Researcher: The surface this minibinder covers combines an exposed strand, a neighbouring helix and several loops. It belongs to a thioesterase superfamily protein.

The target sequence is MKKLDESNPEPRGELQLRVMARPADANPNGDISGGWLVTQMDTAASIVANRLSNGRTATMAIGDMSFVRPIKVGSVVCCYTHVISMGRSSVRIMVEVWSRMPEDEERQKVTEAEFVYVAIDDNRRIRSLEPRAPLVAAK

The starting binder is DDDDDDVSVEGEVERLGPNKFDLKITLDTDGQTFTLRIDSMTFFNLTPDSTEKPTNNIGGYELEVDLTVDGDDVTVDVTVSDDDDDD

Predicted structure:
């Protein structure tokens, strides 16, 4: 069980994505699927990763995701990001998800997870985050 | 049909509890393998014979991931979405 701080009054990081959860994204009980949420989180973090890499990135890992509470249809879902670390070709980004139903007074933290991205070139081969003058571009 | 003949994908799922799953998706492309692991994914109020679409963006490919629960059995089916399905 993940130790989400339910009393934390503020999201950490910068808002990257704000969407409303729709009926099409829910199971028959009106709960939004975890898969839909992971897709939103991946999109939010990839915006940051692509910017930091000055180009394309690929998702390499998503870890340590624990949901504290479900997301209902009609909720406004917000993904906040902050960069944890950067390697030679990779970026590690924390994504926090907060949501609020229209009738609720307070937003609530739903989950958080680490996303790892690797920079890739136009041929989907791994490249360095900090471009250098190409030494072997002749091929 | 098969314009990305170097692309293959496989999903594995392990049920940790009634609504909690470990999901692993392996995408094997032209000499590269991308492995996405999602730990402790939770599907609230999952009903029998339910299908879920947990993610569709790994390695720069759009994927369809169908998690199916049939009684105590759980399976995952992962496919790569083709872009030529546009009408």
């Amino acid at each position: 069980m993940k130790k989400l701080d339910e009393s934390n009054p503020e999201p950490r990081g910068e808002l990257q994505l704000r969407v409303m959860a729709r009926p099409a994204d829910a199971n028959p009980n009106g709960d939004i699927s975890g898969g839909w949420l992971v897709t939103q989180m991946d999109t939010a973090a990839s915006i940051v990763a692509n910017r930091l890499s000055n180009g394309r990135t690929a998702t390499m890992a998503i870890g340590d995701m624990s949901f504290v509470r479900p997301i209902k249809v009609g909720s406004v879902v917000c993904c906040y990001t902050h960069v944890i670390s950067m390697g030679r070709s990779s970026v590690r980004i924390m994504v926090e998800v907060w949501s609020r139903m229209p009738e609720d007074e307070e937003r609530q933290k739903v989950t958080e997870a680490e996303f790892v991205y690797v920079a890739i070139d136009d041929n989907r081969r791994i490249r360095s985050l900090e471009p250098r003058a190409p030494l072997v571009a002749a091929k | 049909d098969d314009d990305d003949d170097d692309v293959s994908v496989e999903g594995e799922v392990e049920r940790l509890g009634p609504n909690k799953f470990d999901l692993k998706i392996t995408l094997d492309t032209d000499g590269q393998t991308f492995t996405l692991r999602i730990d402790s994914m939770t599907f609230f109020n999952l009903t029998p014979d339910s299908t879920e679409k947990p993610t569709n963006n790994i390695g720069g490919y759009e994927l369809e991931v169908d998690l199916t629960v049939d009684g105590d059995d759980v399976t995952v089916d992962v496919t790569v979405s083709d872009d030529d399905d546009d009408d």

How do they fit together?

Modeller: Every structure and binding outcome here is computed rather than measured. Binder R37 pairs its backbone with target I62, while binder L36 and I38 rest against target A61 and I62. In the binder's loops, F44 lies against target F67, R69 and P70, and Q32 reaches target R124 and R125.

Researcher: Call the best binder so far the parent sequence. Would you expect K53R+N56F to destabilise the complex?

Modeller: No, it is likely stabilised, and both mutations are kept. On the binder's fourth strand, R53 gives up the lysine's faint contact with target G35 and W36, while F56 grazes target T39 as the asparagine does. Binder Q32 also loses its hydrogen bond to target R124. These contacts don't explain the gain.

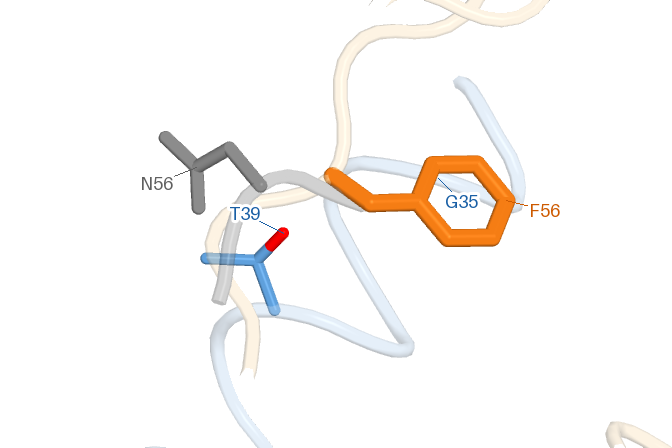
N56F beside target G35 and T39, with the old side chain gray, the new one orange and target residues blue. Each close-up shows one of several predicted models, with close polar atoms joined by dashes; the text counts only contacts that most of the models share.

Researcher: True or false: F34I+F44V+F56K would boost affinity.

Modeller: False; predicted affinity falls sharply, and no reliable pose emerges. In the parent sequence, F34 sits against target A58, M60 and I120, F44 meets target V68 and R69, and F56 brushes target T39. Removing these rings plausibly costs hydrophobic packing, though no single mutation can be blamed.

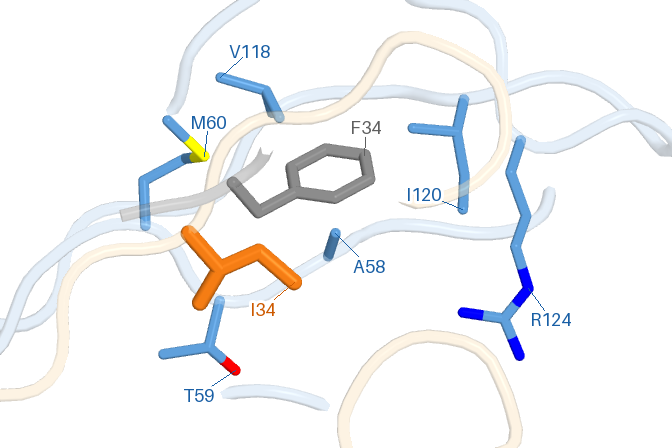
F34I, overlaid on the parent's pose, near target A58, M60 and I120.

Researcher: Is F44D+T55R+D83N a favourable change?

Modeller: No, it is predicted to be unfavourable, with the binder's placement uncertain. Aspartate puts a charge where the ring meets target V68 and R69. Arginine adds bulk where binder T55 skims target G35 and T39, and binder D83 starts with only slight contact to target R124. Losing the ring is one possible cause.

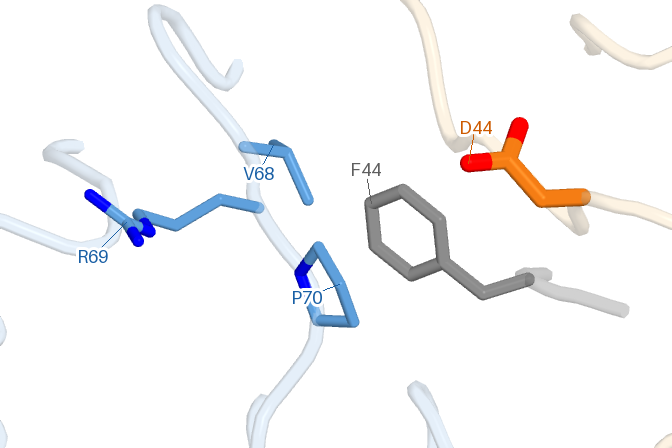
F44D, overlaid on the parent's pose, with target V68, R69 and P70.

Researcher: I'm thinking about Q32E+D39K+Y61F. Worth it?

Modeller: Probably, yes. A gain is predicted, and all three join the parent sequence. Binder E32 stays against target R125 and adds a hydrogen bond to the backbone of target I126. Binder K39 keeps the backbone pairing with target I62, and F61 still leans on target R124, without the tyrosine's hydrogen bond. Binder E52 and F56 gain packing against target S33 and D42. Charge matching may help, with glutamate near target R125 and lysine near target D64, but neither mutation is tested alone.

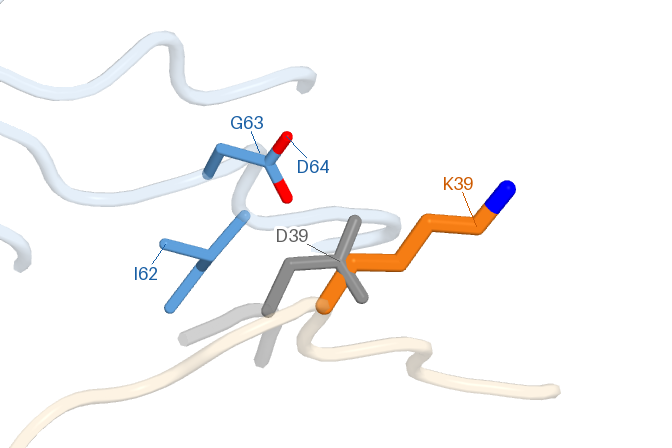
D39K alongside target I62, G63 and D64.

Researcher: Would E32F+G60Q destabilise the complex?

Modeller: Yes, a large destabilisation is predicted. Binder F32 touches target I126 but loses the hydrogen bond there and the contact with target R125. Binder Q60 grazes only target R124, whereas glycine also skims target R56 and I120. Binder F34 leaves target I120, and L36 shifts from target T59 and M60 to I62, suggesting that the loop mutations disturb the strand's seating.

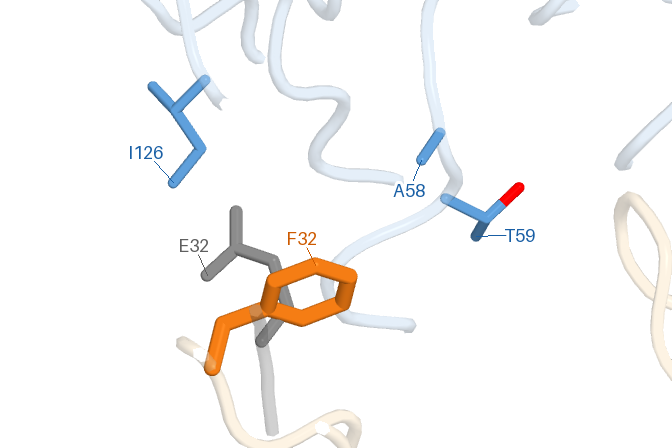
E32F, with the old binder overlaid on the new pose, near target A58, T59 and I126.

Researcher: True or false: D28V+M41I+F44L would raise affinity.

Modeller: False; modelled affinity goes down. Binder position 28 has no lasting target contact either way. Binder I41 keeps target V38 and adds M65, while L44 meets target F67, R69 and P70 instead of V68 and P70. Touching more residues need not mean a better fit.

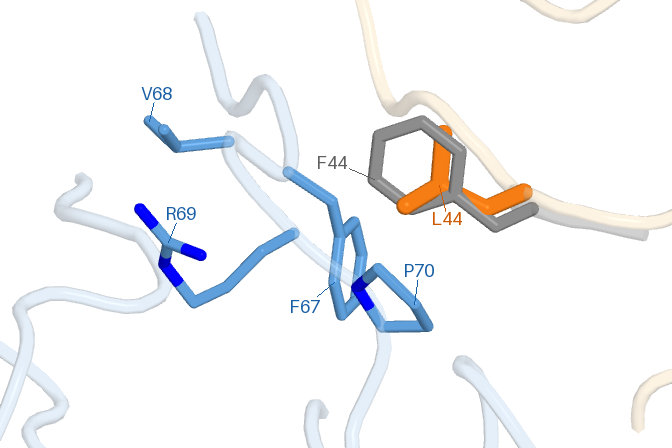
F44L with target F67, V68, R69 and P70.

Researcher: Could you say whether F44L alone is favourable?

Modeller: It is predicted to be unfavourable. Leucine still reaches target V68 and P70, and adds R69. Since it remains hydrophobic, I infer that this patch prefers the broad, flat face of an aromatic ring.

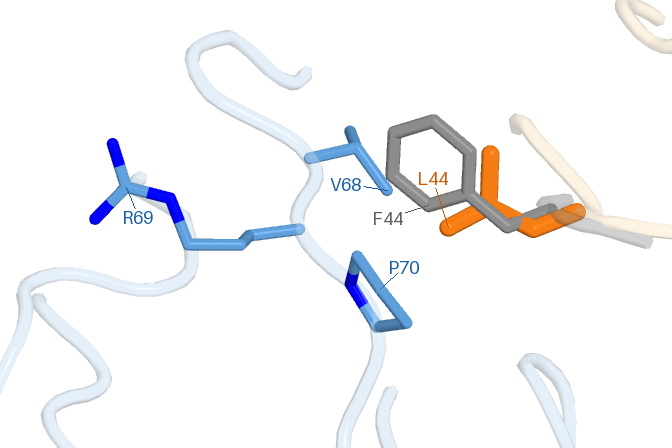
F44L against target V68, R69 and P70.

Researcher: Is I38S+K39R+F43Y worth making?

Modeller: Probably not; binding is predicted to fall steeply. Small, polar S38 on the binder hardly reaches target I62, and R39 loses the backbone pairing with it, merely brushing target D64. Binder Y43 rests on target G34 as phenylalanine does. Binder L36 and R37 also lose their hold on target M60, so loosened strand pairing is a likely cause.

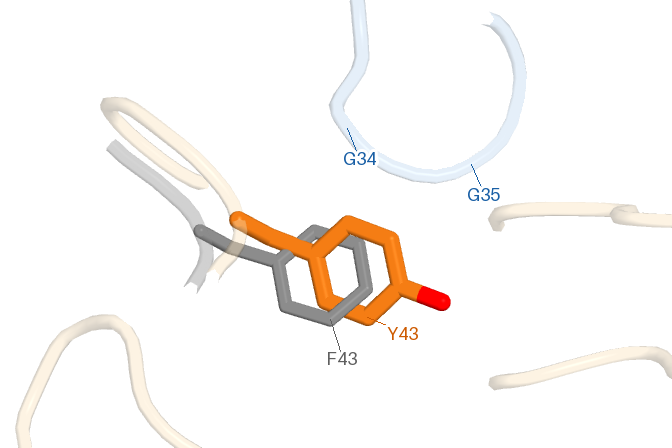
F43Y next to target G34 and G35.

Researcher: Would you expect F44L+T55A to destabilise the complex?

Modeller: Yes, it is likely destabilised. Binder L44 keeps target P70 but trades V68 for F67. Binder A55 retains the hydrogen bond to target T39, which uses the binder's backbone. Hydrogen bonds from binder E52 to target G34 and binder N57 to target T59 disappear. F44L already does worse alone, so the alanine's effect is unclear.

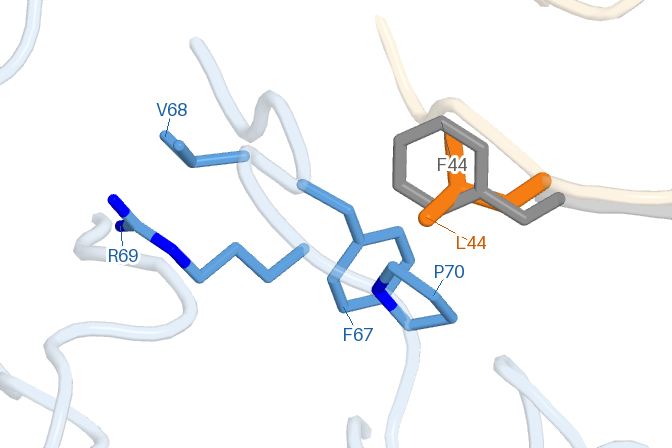
F44L beside target F67, V68, R69 and P70.

Researcher: True or false: F34A+T35W+N45K would strengthen binding.

Modeller: False; the computed loss is large. Alanine abandons the ring's contacts with target I120 and R124, and tryptophan only grazes target M60, like the threonine. Binder K45 forms a salt bridge with target D31, replacing hydrogen bonds to target N27 and D31. Binder T42 gains backbone pairing with target M65, while M41 leaves target V38. The lost packing may outweigh the new polar contacts.

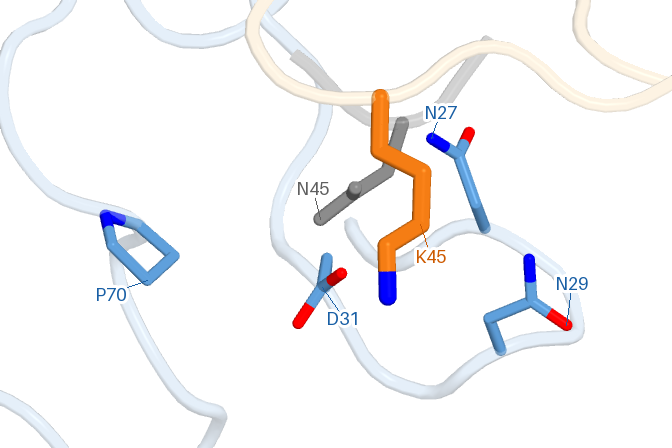
N45K among target N27, N29, D31 and P70.

Researcher: Does I38Y+F44W favour binding?

Modeller: It is predicted to be about neutral, so the parent sequence stays. Binder Y38 still covers target I62. Binder W44 keeps target V68 and P70, extends to L37, R69 and I71, and hydrogen-bonds to the backbone of target I32. Elsewhere, hydrogen bonds are both gained and lost. This fits an aromatic preference at binder position 44, with no evident reward for extra size.

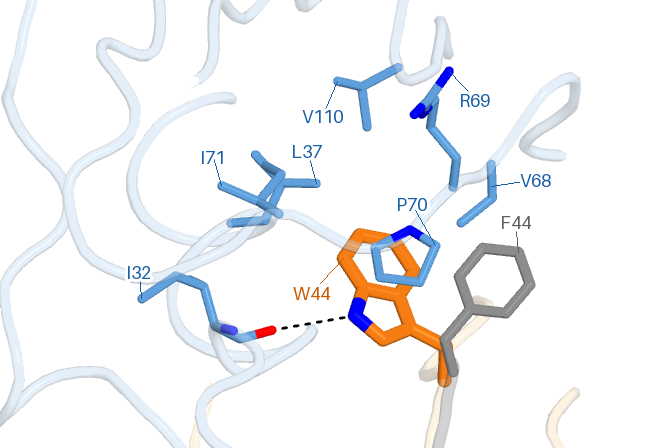
F44W with target I32, L37, V68, R69, P70 and I71.

Researcher: How about D2S? Worth it?

Modeller: Probably not; weaker binding is predicted. Neither residue, near the binder's amino terminus, holds onto the target. Distant contacts shift both ways, including loss of the pairing between binder N57 and target T59, but nothing local explains the result.

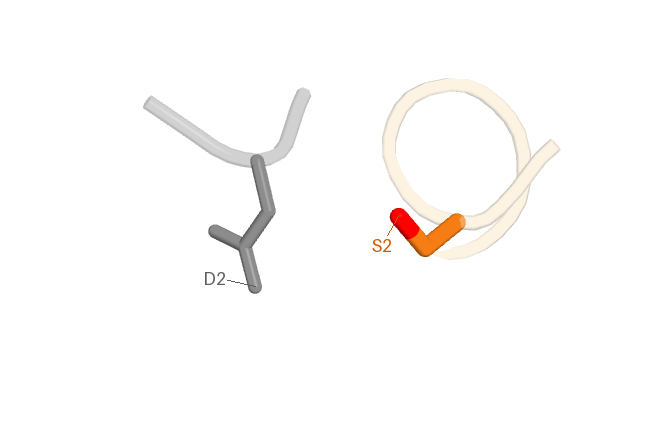
D2S, with the old binder overlaid on the new pose and no target residue close enough to draw.

Researcher: Would R37W+E52R make the complex less stable?

Modeller: Yes, likely much less stable, and no dependable pose remains. In the parent sequence, R37 pairs its backbone with target M60 and I62, while E52 hydrogen-bonds to target S33 and the backbone of G34 and G35. Those glycines begin a helix, where free amide groups suit a carboxylate. Arginine probably matches that site poorly, though the bulky tryptophan could also upset the strand.

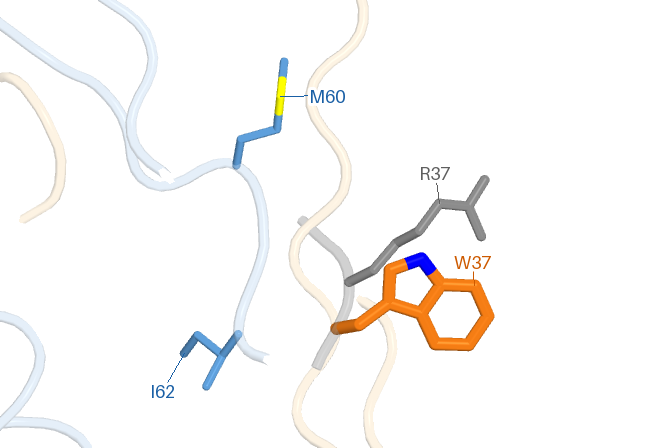
R37W alongside target M60 and I62.

Researcher: True or false: G31V+T47P+I58V would boost affinity.

Modeller: True, predicted affinity rises, and all three are carried forward. Binder V31 packs against target R125, which glycine hardly reaches. Binder P47 brushes target N27 instead of N29, and V58 keeps light contact with target A58 and T59. Binder F34 gains target I126, and T42 gains target V68, although E52 loses packing against target S33. Added packing and stiffer loops could both contribute.

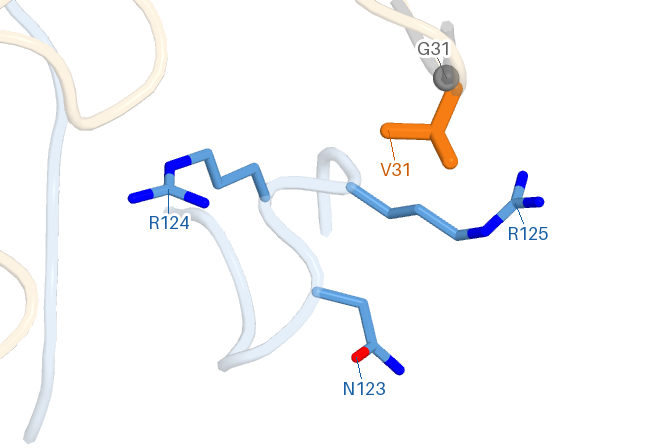
G31V near target N123, R124 and R125.

Researcher: Is E32A+E52D+F61I a favourable variant?

Modeller: No, it is expected to bind less well. Alanine loses the packing against target R125 and the hydrogen bond to target I126. The shorter binder D52 still bonds to target S33 and G35 but misses G34. Binder I61 keeps contact with target R124. The reach of the two glutamates may matter, though their effects aren't separated.

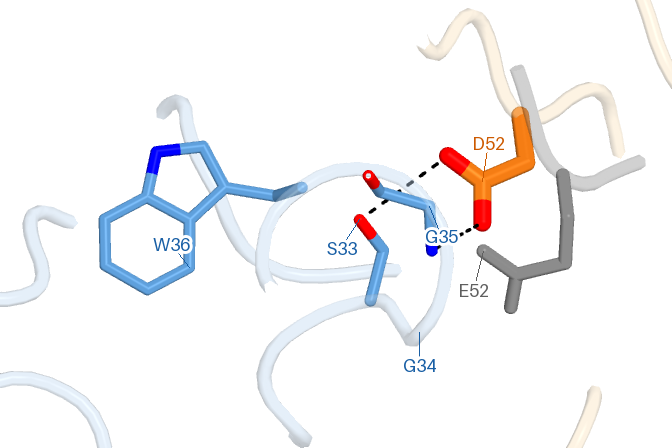
E52D beside target S33, G34, G35 and W36.

Researcher: Would E32D+F34Y be worthwhile?

Modeller: Probably not; binding is predicted to drop. Binder D32 keeps the charge but loses target R125 and only grazes I126. Binder Y34 exchanges packing against target I120 and I126 for contact with A58 and a hydrogen bond to the backbone of R124. The acid may be too short, or the hydroxyl may displace the ring.

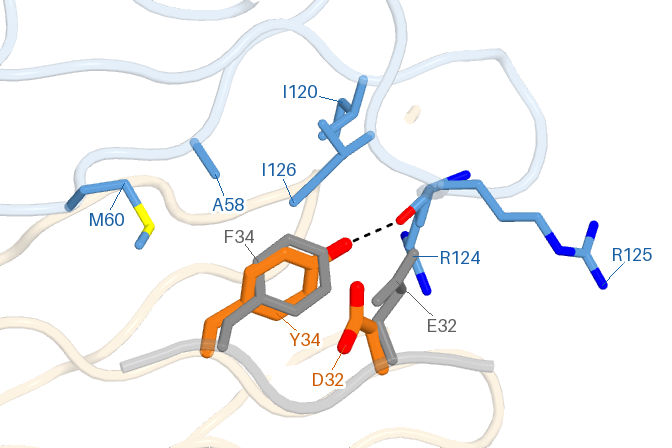
F34Y and E32D with target A58, I120, R124, R125 and I126.

Researcher: Would you expect P54M to destabilise the complex?

Modeller: No, it is likely stabilised, and M54 enters the parent sequence. Proline rests on target G35, while methionine also reaches V38 on the same helix. A longer hydrophobic side chain plausibly covers this surface better, and removing proline may suit the binder's strand. The predicted gain comes despite binder S40, M41 and T42 losing contacts with target D64, V38 and V68, respectively.

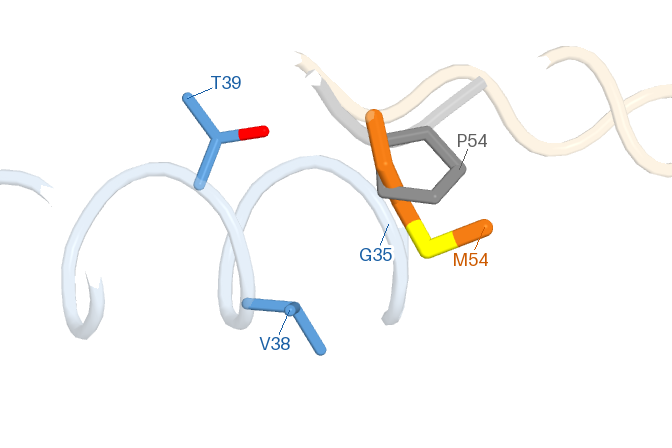
P54M against target G35, V38 and T39.

Researcher: True or false: S8T would increase affinity.

Modeller: False; predicted affinity stays about level, and the mutation isn't kept. On the binder's first strand, neither serine nor threonine makes lasting contact with the target.

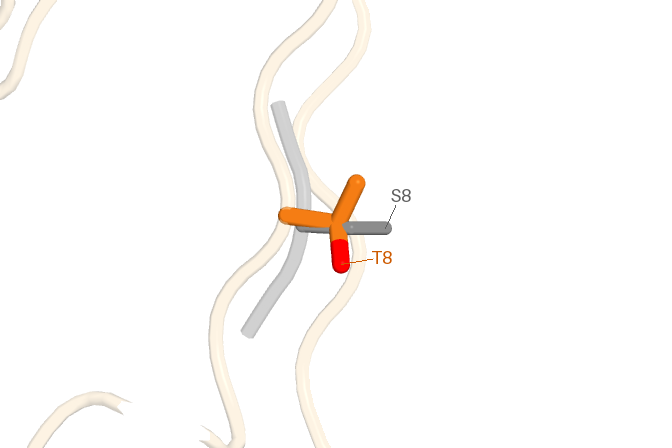
S8T, with no target residue near enough to draw.

Researcher: Which design is best overall?

Modeller: The one carrying G31V+Q32E+D39K+T47P+K53R+P54M+N56F+I58V+Y61F. It is predicted to bind far better than the start, with a confidently modelled interface.

Its sequence is DDDDDDVSVEGEVERLGPNKFDLKITLDTDVETFTLRIKSMTFFNLPPDSTERMTFNVGGFELEVDLTVDGDDVTVDVTVSDDDDDD

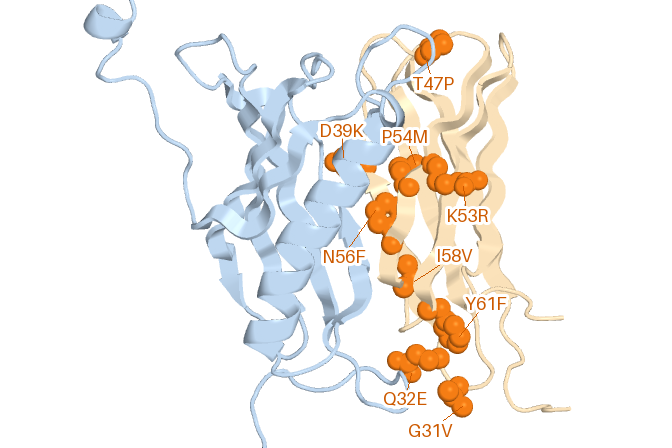
The whole final complex, with the target pale blue, the binder pale orange and side chains that differ from the start as orange spheres.

Researcher: So what does this target want from a binder?

Modeller: The predictions favour backbone pairing along target T59, M60 and I62, supplied by binder R37, K39 and N57, with hydrophobic support from binder L36 and I38. At the target's helix, they favour glutamate at binder position 52 for the free amides and methionine at 54 for target V38, which binder F56 also covers.

On one flank, they favour an aromatic ring at binder position 44 against target V68 and P70. On the other, they favour binder F34 against target I120 and I126, and E32 reaching target R125 and the backbone of I126, with binder F61 beside target R124.

In the binder, they argue against leucine at 44, and against variants that shorten or replace those glutamates, replace F34 or put serine at 38. Only positions 44 and 54 among these are tested alone, so the other preferences are inferred from contacts and combined mutations.